# Editing a helical minibinder against a CBS domain-containing protein

The starting design is a 92-residue minibinder that rests its second and third helices against a mostly helical site on a CBS domain-containing protein.

Target sequence: MEISSFLLPKDQVAYITSSISMREALEQLENHYYSAIPIIDDAGKYVGTLSEGDLLWKLKNTDGLSFANMNEVTVGTIQRHVHNESVEIHAQMEDMLTLAADQNFVPVVDDSGIFLGIIRRKDIIEYYTRNITD

Starting binder: SSPYVRYLKRQIKKIAKALAEIKNGEVKLGPKAFEEYKDDVTAKGLLVMYLVKKHLKDKNNKNLSKKDRKELKKGKREIKDLVLAIAAQANQ

Here is the predicted structure of the unmutated complex.
């Protein structure tokens, strides 16, 4: 079983870029299934995740920042506290399972770090619970 | 037992206990937090099952006694049974 069998491709995944505003990121996270969303640079490379907790910390620890002026802060300037490590598309199943044990989704990249999509922990669990016979 | 075999035995014990608590309704969390915790523990169980299977299939593993092999197989089966029982409850 190759990890590509679990891939939810980029065109079916919500993601953001470092250049969007904090307000836009919050709006994306409000409609997102996970408490974190992938960040991609202008070259299409995966650079990390932005979490709801990161936004809360930014609000709590920045004097004068409120819901009213979030559009003045860019995602690239927000300190991130949670890191979802990625796997390459040709990585071994063990590598993918190791990350899925600690991350509710696993970003997938090609050999150059280009974002290809994600693997959802939920889909791994569903597959194995349907197909464990032994 | 080798250090890796002892590690696997510890992971089996820890994960089987957590899965049993989930199965038996002994985890007190709100619905959203419970689903996240359940998925977290289940994913760890799948990883341990995979690692045990891989270790048992290693033809060059000279440090794996017959007793350890039997114990790891039993532990893997226990985790499997718990994972399947939890999945069956979710489908009701």
């Amino acid at each position: 079983m190759e990890i590509s069998s679990f891939l939810l491709p980029k065109d079916q995944v919500a993601y953001i870029t470092s250049s969007i505003s904090m307000r836009e990121a919050l709006e994306q996270l409000e409609n997102h299934y996970y408490s974190a969303i992938p960040i991609i640079d202008d070259a299409g490379k995966y650079v990390g995740t932005l979490s709801e907790g990161d936004l809360l910390w930014k609000l709590k620890n920045t004097d004068g920042l409120s819901f009213a002026n979030m559009n003045e802060v860019t995602v690239g300037t927000i300190q991130r506290h949670v890191h979802n490590e990625s796997v390459e598309i040709h990585a071994q199943m063990e590598d993918m399972l190791t990350l899925a044990a600690d991350q509710n989704f696993v970003p997938v990249v090609d050999d150059s770090g280009i974002f290809l999509g994600i693997i959802r922990r939920k889909d791994i669990i569903e597959y194995y619970t349907r197909n464990i016979t032994d | 037992s080798s250090p890796y075999v002892r590690y696997l035995k510890r992971q089996i014990k820890k994960i089987a206990k957590a899965l049993a608590e989930i199965k038996n309704g002994e985890v007190k969390l709100g619905p959203k937090a419970f689903e996240e915790y359940k998925d977290d523990v289940t994913a760890k169980g799948l990883l341990v099952m995979y690692l045990v299977k891989k270790h048992l299939k290693d033809k060059n593993n000279k440090n794996l006694s017959k007793k350890d092999r039997k114990e790891l197989k039993k532990g893997k089966r226990e985790i499997k049974d718990l994972v399947l029982a939890i999945a069956a409850q979710a489908n009701q």

On binder helix 2, Leu46, Leu47, Met49 and Tyr50 cover a patch that includes target Leu97, Ile125, Tyr128 and Ile132, with salt bridges around it. Helix 3 lies across target Thr129, Ile132 and Asp134.

All structures here are computed, and each outcome comes from comparing predicted interfaces, with nothing measured. Each candidate is built on the best design so far, called the baseline.

## p.Asp40Ser

Binder Asp40, on helix 2, forms a salt bridge with target Arg121. Relative to the baseline, serine is predicted to make a far better binder, and the edit is kept.

Ser40 hydrogen-bonds to the backbone of target Ala101, and binder Ala43 settles against that same alanine. Aspartate may have been a poor fit so near the target's backbone and acidic Asp102.

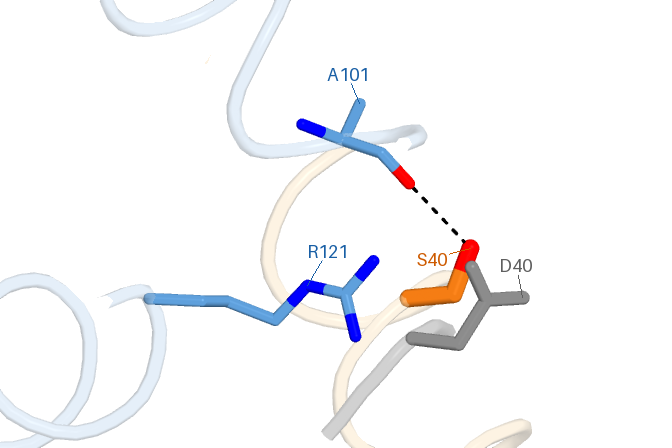
Binder p.Asp40Ser, with the old side chain in gray, the new one in orange, and target Ala101 and Arg121 in blue. Here and below, any dashes link polar atoms that lie close in one sampled model; some don't hold up in repeat predictions, and the text doesn't count them.

## p.Glu36Tyr + p.Leu46Val + p.Leu51His + p.Val83Gln

Binder Leu46 rests against target Ile125 and Tyr128. The others only graze the target: Glu36 at Arg121, Leu51 at Glu94, and Val83 at Thr129 and Ile132. For this candidate, predicted affinity falls, so the baseline stands.

All the new side chains find contacts, but binder Lys80 and Leu84 lose target Ile132, and binder Ala87 loses target Thr129. A loosened helix 3 may be the cost, though no single edit can be blamed.

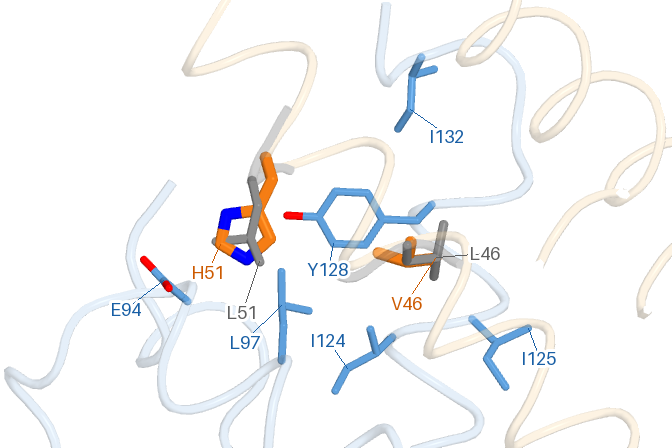
Binder p.Leu46Val + p.Leu51His near target Glu94, Leu97, Ile125 and Tyr128.

## p.Lys80Pro

Binder Lys80, on helix 3, lies against target Ile132 and pairs with Asp134. With proline here, affinity is expected to decrease sharply, and the edit is dropped.

The binder can no longer be placed reliably on the target. Proline removes the charge and probably disturbs the helix too.

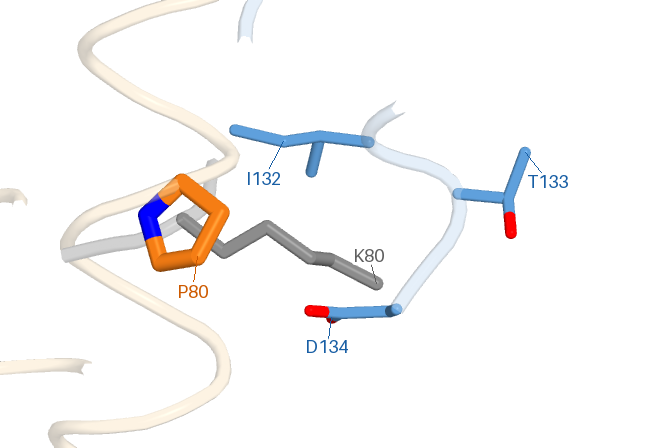
Binder p.Lys80Pro near target Ile132, Thr133 and Asp134.

## p.Ser40Ala

Binder Ser40 hydrogen-bonds to the backbone of target Ala101. In the model, the alanine candidate seems to bind about as strongly as the baseline, so serine stays.

Ala40 only brushes target Ala101 and Arg121. Since the hydrogen bond appears dispensable, the earlier gain probably came from replacing aspartate with something small and neutral.

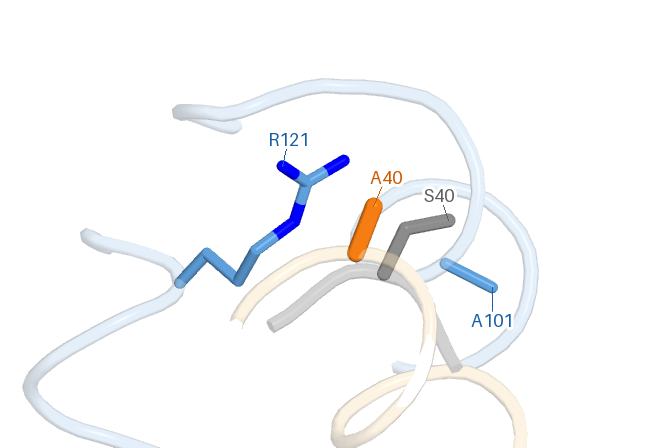
Binder p.Ser40Ala beside target Ala101 and Arg121.

## p.Leu46Met

Binder Leu46 sits against target Ile125 and Tyr128. Methionine makes a poorer predicted binder than the baseline and is not kept.

Met46 touches the same residues, so the contacts don't explain the loss. Its more flexible chain may cost more to hold in place.

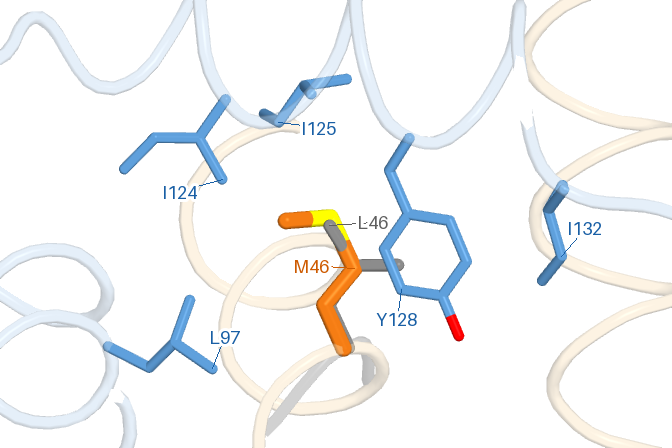
Binder p.Leu46Met among target Leu97, Ile125 and Tyr128.

## p.Met49Phe

Binder Met49, on helix 2, leans on target Ile132. For the phenylalanine candidate, computed affinity rises, and it becomes the baseline.

Phe49 reaches both target Ile132 and Thr133, and its rigid ring plausibly covers this loop better. Elsewhere, binder Lys32 pairs with target Glu52, binder Ala43 trades target Ala101 for Ala100 and Ile125, and binder Ser40 loses its hydrogen bond.

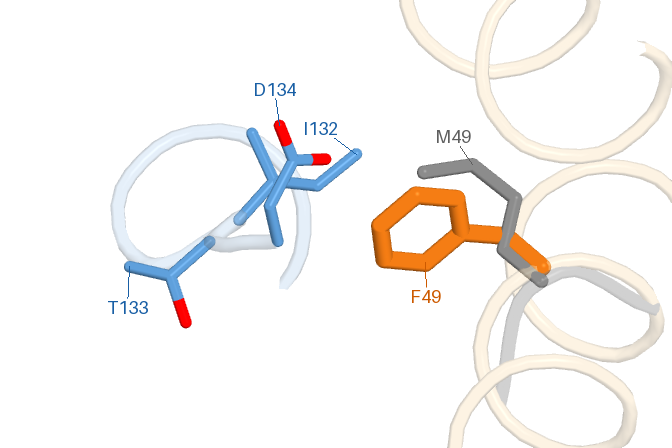
Binder p.Met49Phe near target Ile132, Thr133 and Asp134, with the old binder laid onto the new pose.

## p.Glu36Asp + p.Ser40Ala + p.Leu46Lys + p.Leu84Ala

Binder Glu36 hydrogen-bonds to target Ser35, while Ser40 skims target Ala101 and Arg121. Binder Leu46 contacts target Leu97, Ile125 and Tyr128, and Leu84 meets target Ile132. With these edits, affinity is expected to decrease greatly, so they are discarded.

No dependable binding arrangement emerges. Burying a lysine charge in the hydrophobic patch is a likely cause, but this candidate does not isolate it.

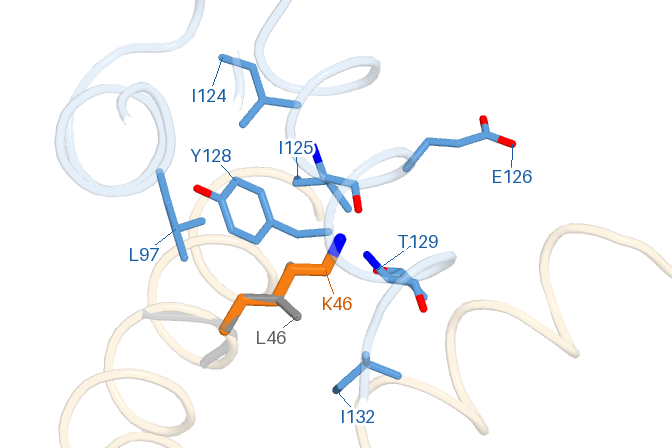
Binder p.Leu46Lys, laid onto the earlier design's pose, near target Leu97, Ile125 and Tyr128.

## p.Lys9Leu

Binder Lys9, on helix 1, has no lasting contact with the target. The leucine candidate is predicted to bind about as strongly as the baseline, which stays in place.

Leu9 makes no steady contact either, which likely explains the indifference.

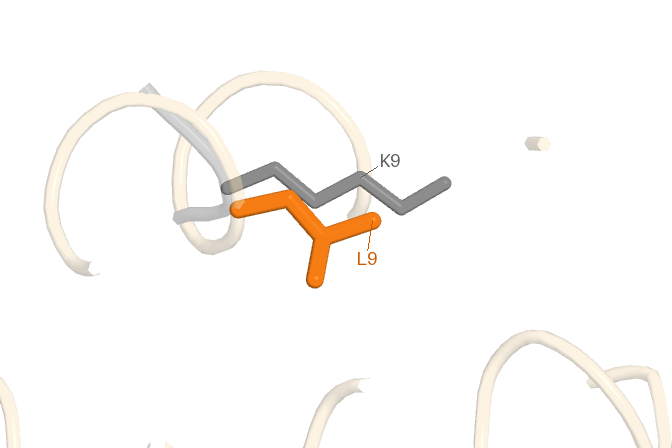
Binder p.Lys9Leu, with no target residue close enough to draw.

## p.Gln11Glu

Binder Gln11 also sits on helix 1, off the interface. Glutamate makes an equivalent binder in the prediction and is not adopted.

Glu11 remains clear of the target. The salt bridge from binder Lys32 to target Glu52 disappears, suggesting that it contributes little.

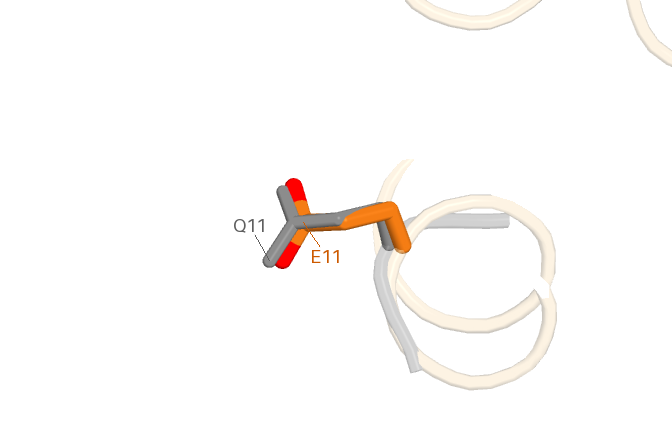
Binder p.Gln11Glu, with no target residue within drawing range.

## p.Lys44Ile

Binder Lys44, on helix 2, touches target Ala101. For the isoleucine candidate, predicted affinity falls steeply, so lysine stays.

Ile44 still touches Ala101, and although neighboring contacts shift, they don't clearly account for so large a loss. Lysine paired with target Asp102 in the starting design, so its charge may suit this spot. It also favors a helix more than isoleucine does.

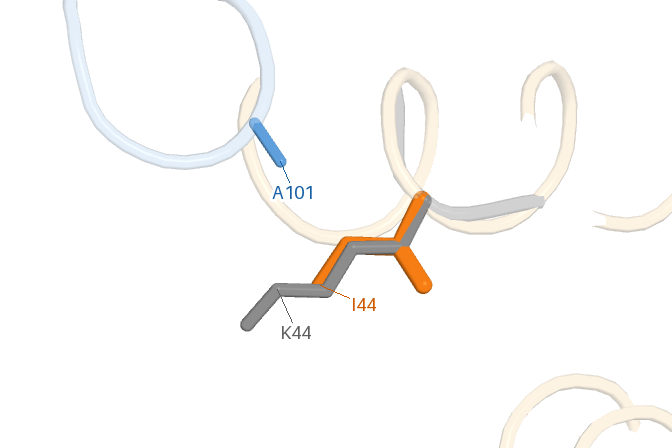
Binder p.Lys44Ile beside target Ala101, with the old binder laid onto the new pose.

## p.Lys9Leu + p.Leu46Ile + p.Leu51Arg + p.Ala90Asp

Of these binder residues, only Leu46 steadily contacts the target, at Leu97, Ile125 and Tyr128. With the edits combined, affinity is expected to increase, and all four enter the baseline.

Arg51 forms a salt bridge with target Glu94 and a hydrogen bond to Thr98. Ile46 keeps target Ile125 and Tyr128, while Leu9 and Asp90 stay off the interface. Arginine offers a plausible explanation, but the gain belongs to the set. Only p.Lys9Leu has been tested alone, with little effect.

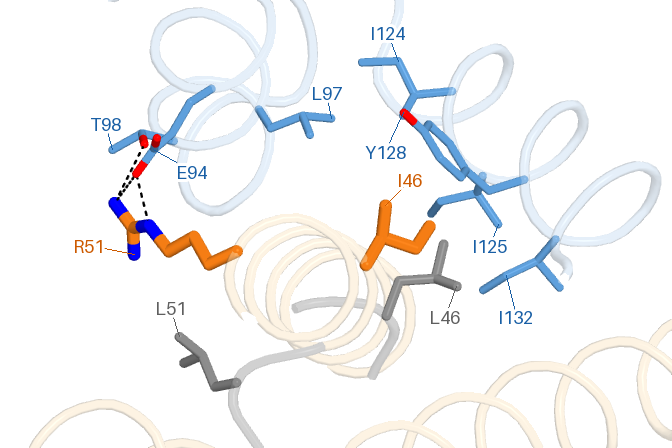
Binder p.Leu46Ile + p.Leu51Arg near target Glu94, Thr98, Ile125 and Tyr128.

## p.Tyr4Lys

Binder Tyr4, on helix 1, just reaches target Glu94. As modelled, the lysine candidate seems to bind about as strongly as the baseline, and tyrosine is retained.

Lys4 has no consistent partner on the target, so that glancing contact probably matters little.

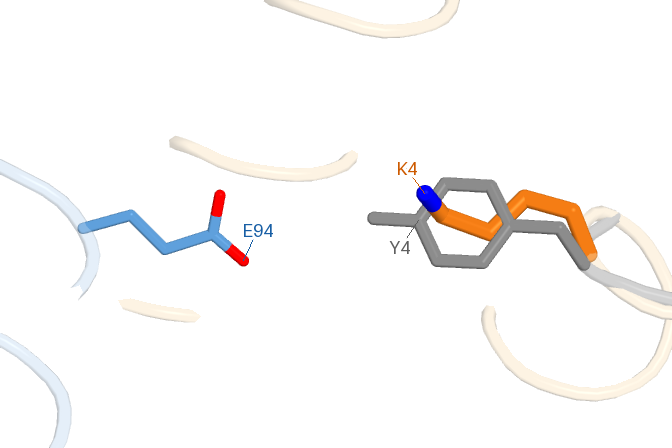
Binder p.Tyr4Lys near target Glu94.

## p.Leu47Glu

Binder Leu47, on helix 2, nestles against target Leu97 and Thr98. Relative to the baseline, glutamate makes a poorer predicted binder and is rejected.

Glu47 still touches Leu97 and hydrogen-bonds to Thr98, but binder Tyr50 loses its hold on target Met93, Glu94 and Leu97. A negative charge probably sits badly between the target's nonpolar Leu97 and acidic Glu94.

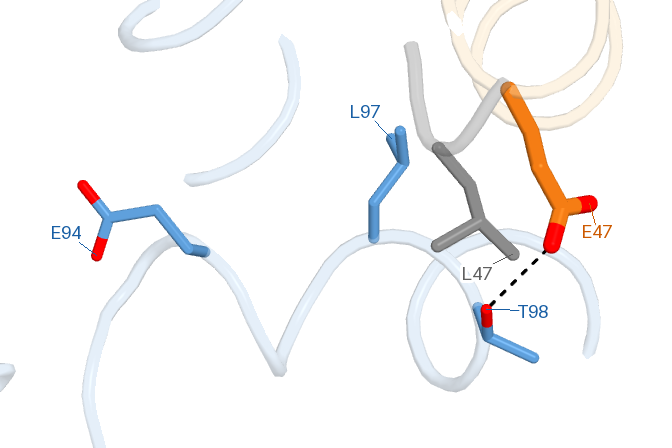
Binder p.Leu47Glu beside target Glu94, Leu97 and Thr98.

## p.Glu35Asp + p.Asp39Pro + p.Leu47Tyr + p.Tyr50Phe

On binder helix 2, Glu35 has no steady target contact, while Asp39 pairs with target Lys122 and touches Ile125. Leu47 and Tyr50 together cover target Met93, Glu94, Leu97 and Thr98. For this candidate, computed affinity falls a long way, and the baseline holds.

Pro39 loses the salt bridge, Tyr47 hydrogen-bonds to target Thr98, and Phe50 contacts target Tyr128 instead of its former partners. Helix strain from proline and crowding by Tyr47 are both possible, but cannot be separated here.

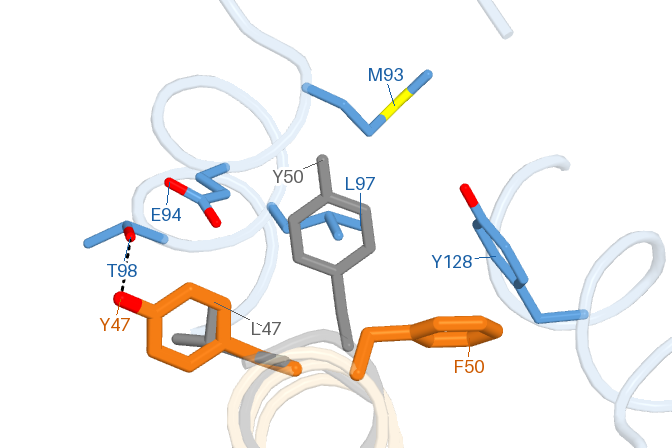
Binder p.Leu47Tyr + p.Tyr50Phe near target Met93, Glu94, Leu97, Thr98 and Tyr128.

## p.Ala43Gln + p.Tyr50Trp + p.Arg51Leu + p.Val83Ala

Binder Ala43 fits against target Ala101 and Arg121, and Tyr50 against target Met93, Glu94 and Leu97. Arg51 engages target Glu94 and Thr98, while Val83 grazes target Thr129. With these edits, affinity is expected to decrease drastically, and none is kept.

The model finds no convincing placement for the binder. Larger residues at 43 and 50 may crowd the interface just as the arginine's salt bridge is removed.

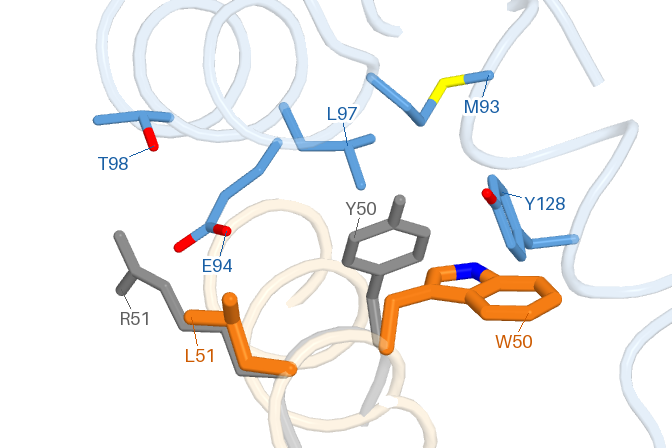
Binder p.Tyr50Trp + p.Arg51Leu, laid onto the earlier design's pose, near target Met93, Glu94, Leu97 and Thr98.

## p.Lys80Tyr

Binder Lys80 still lies along target Ile132 and pairs with Asp134. The tyrosine candidate is predicted to bind less strongly than the baseline, so lysine remains.

Tyr80 touches target Ile132, Thr133 and Asp134 but forms no salt bridge, and binder Tyr50 loses target Met93 and Glu94. Together with the proline result, this suggests that the positive charge matters.

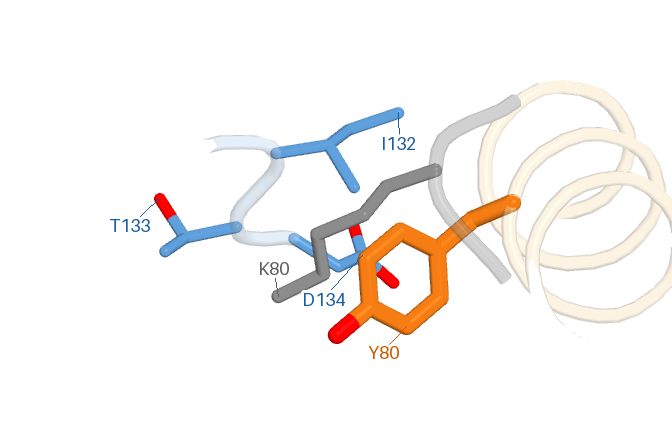
Binder p.Lys80Tyr beside target Ile132, Thr133 and Asp134.

## What this target wants

The best design carries p.Lys9Leu + p.Asp40Ser + p.Leu46Ile + p.Met49Phe + p.Leu51Arg + p.Ala90Asp. Its interface is confidently modelled, and it is predicted to bind far better than the start.

Final binder: SSPYVRYLLRQIKKIAKALAEIKNGEVKLGPKAFEEYKDSVTAKGILVFYRVKKHLKDKNNKNLSKKDRKELKKGKREIKDLVLAIAAQDNQ

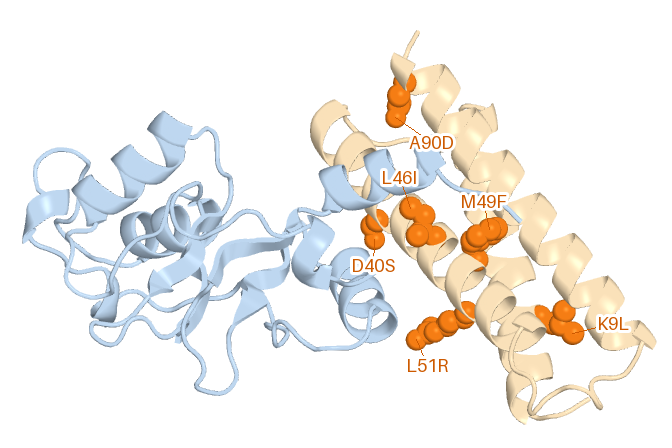
The final complex, with the target in pale blue, the binder in pale orange, and side chains changed from the start as orange spheres.

The predictions favor a hydrophobic center on binder helix 2: leucine or isoleucine at 46, Leu47, Phe49 and Tyr50, covering target Leu97, Ile125, Tyr128 and Ile132. Binder Leu84 and Ala87 add support from helix 3. Near target Ala101, small neutral residues fare well, with serine or alanine at binder position 40 and alanine retained at 43.

Around that center, the predictions favor positive charge: binder Lys44, Lys80 facing target Asp134, and probably Arg51 facing target Glu94. They disfavor acids at binder positions 40 and 47, methionine at 46, isoleucine at 44, tyrosine at 80 and proline in the contacting helices. The single edits on helix 1 make little predicted difference.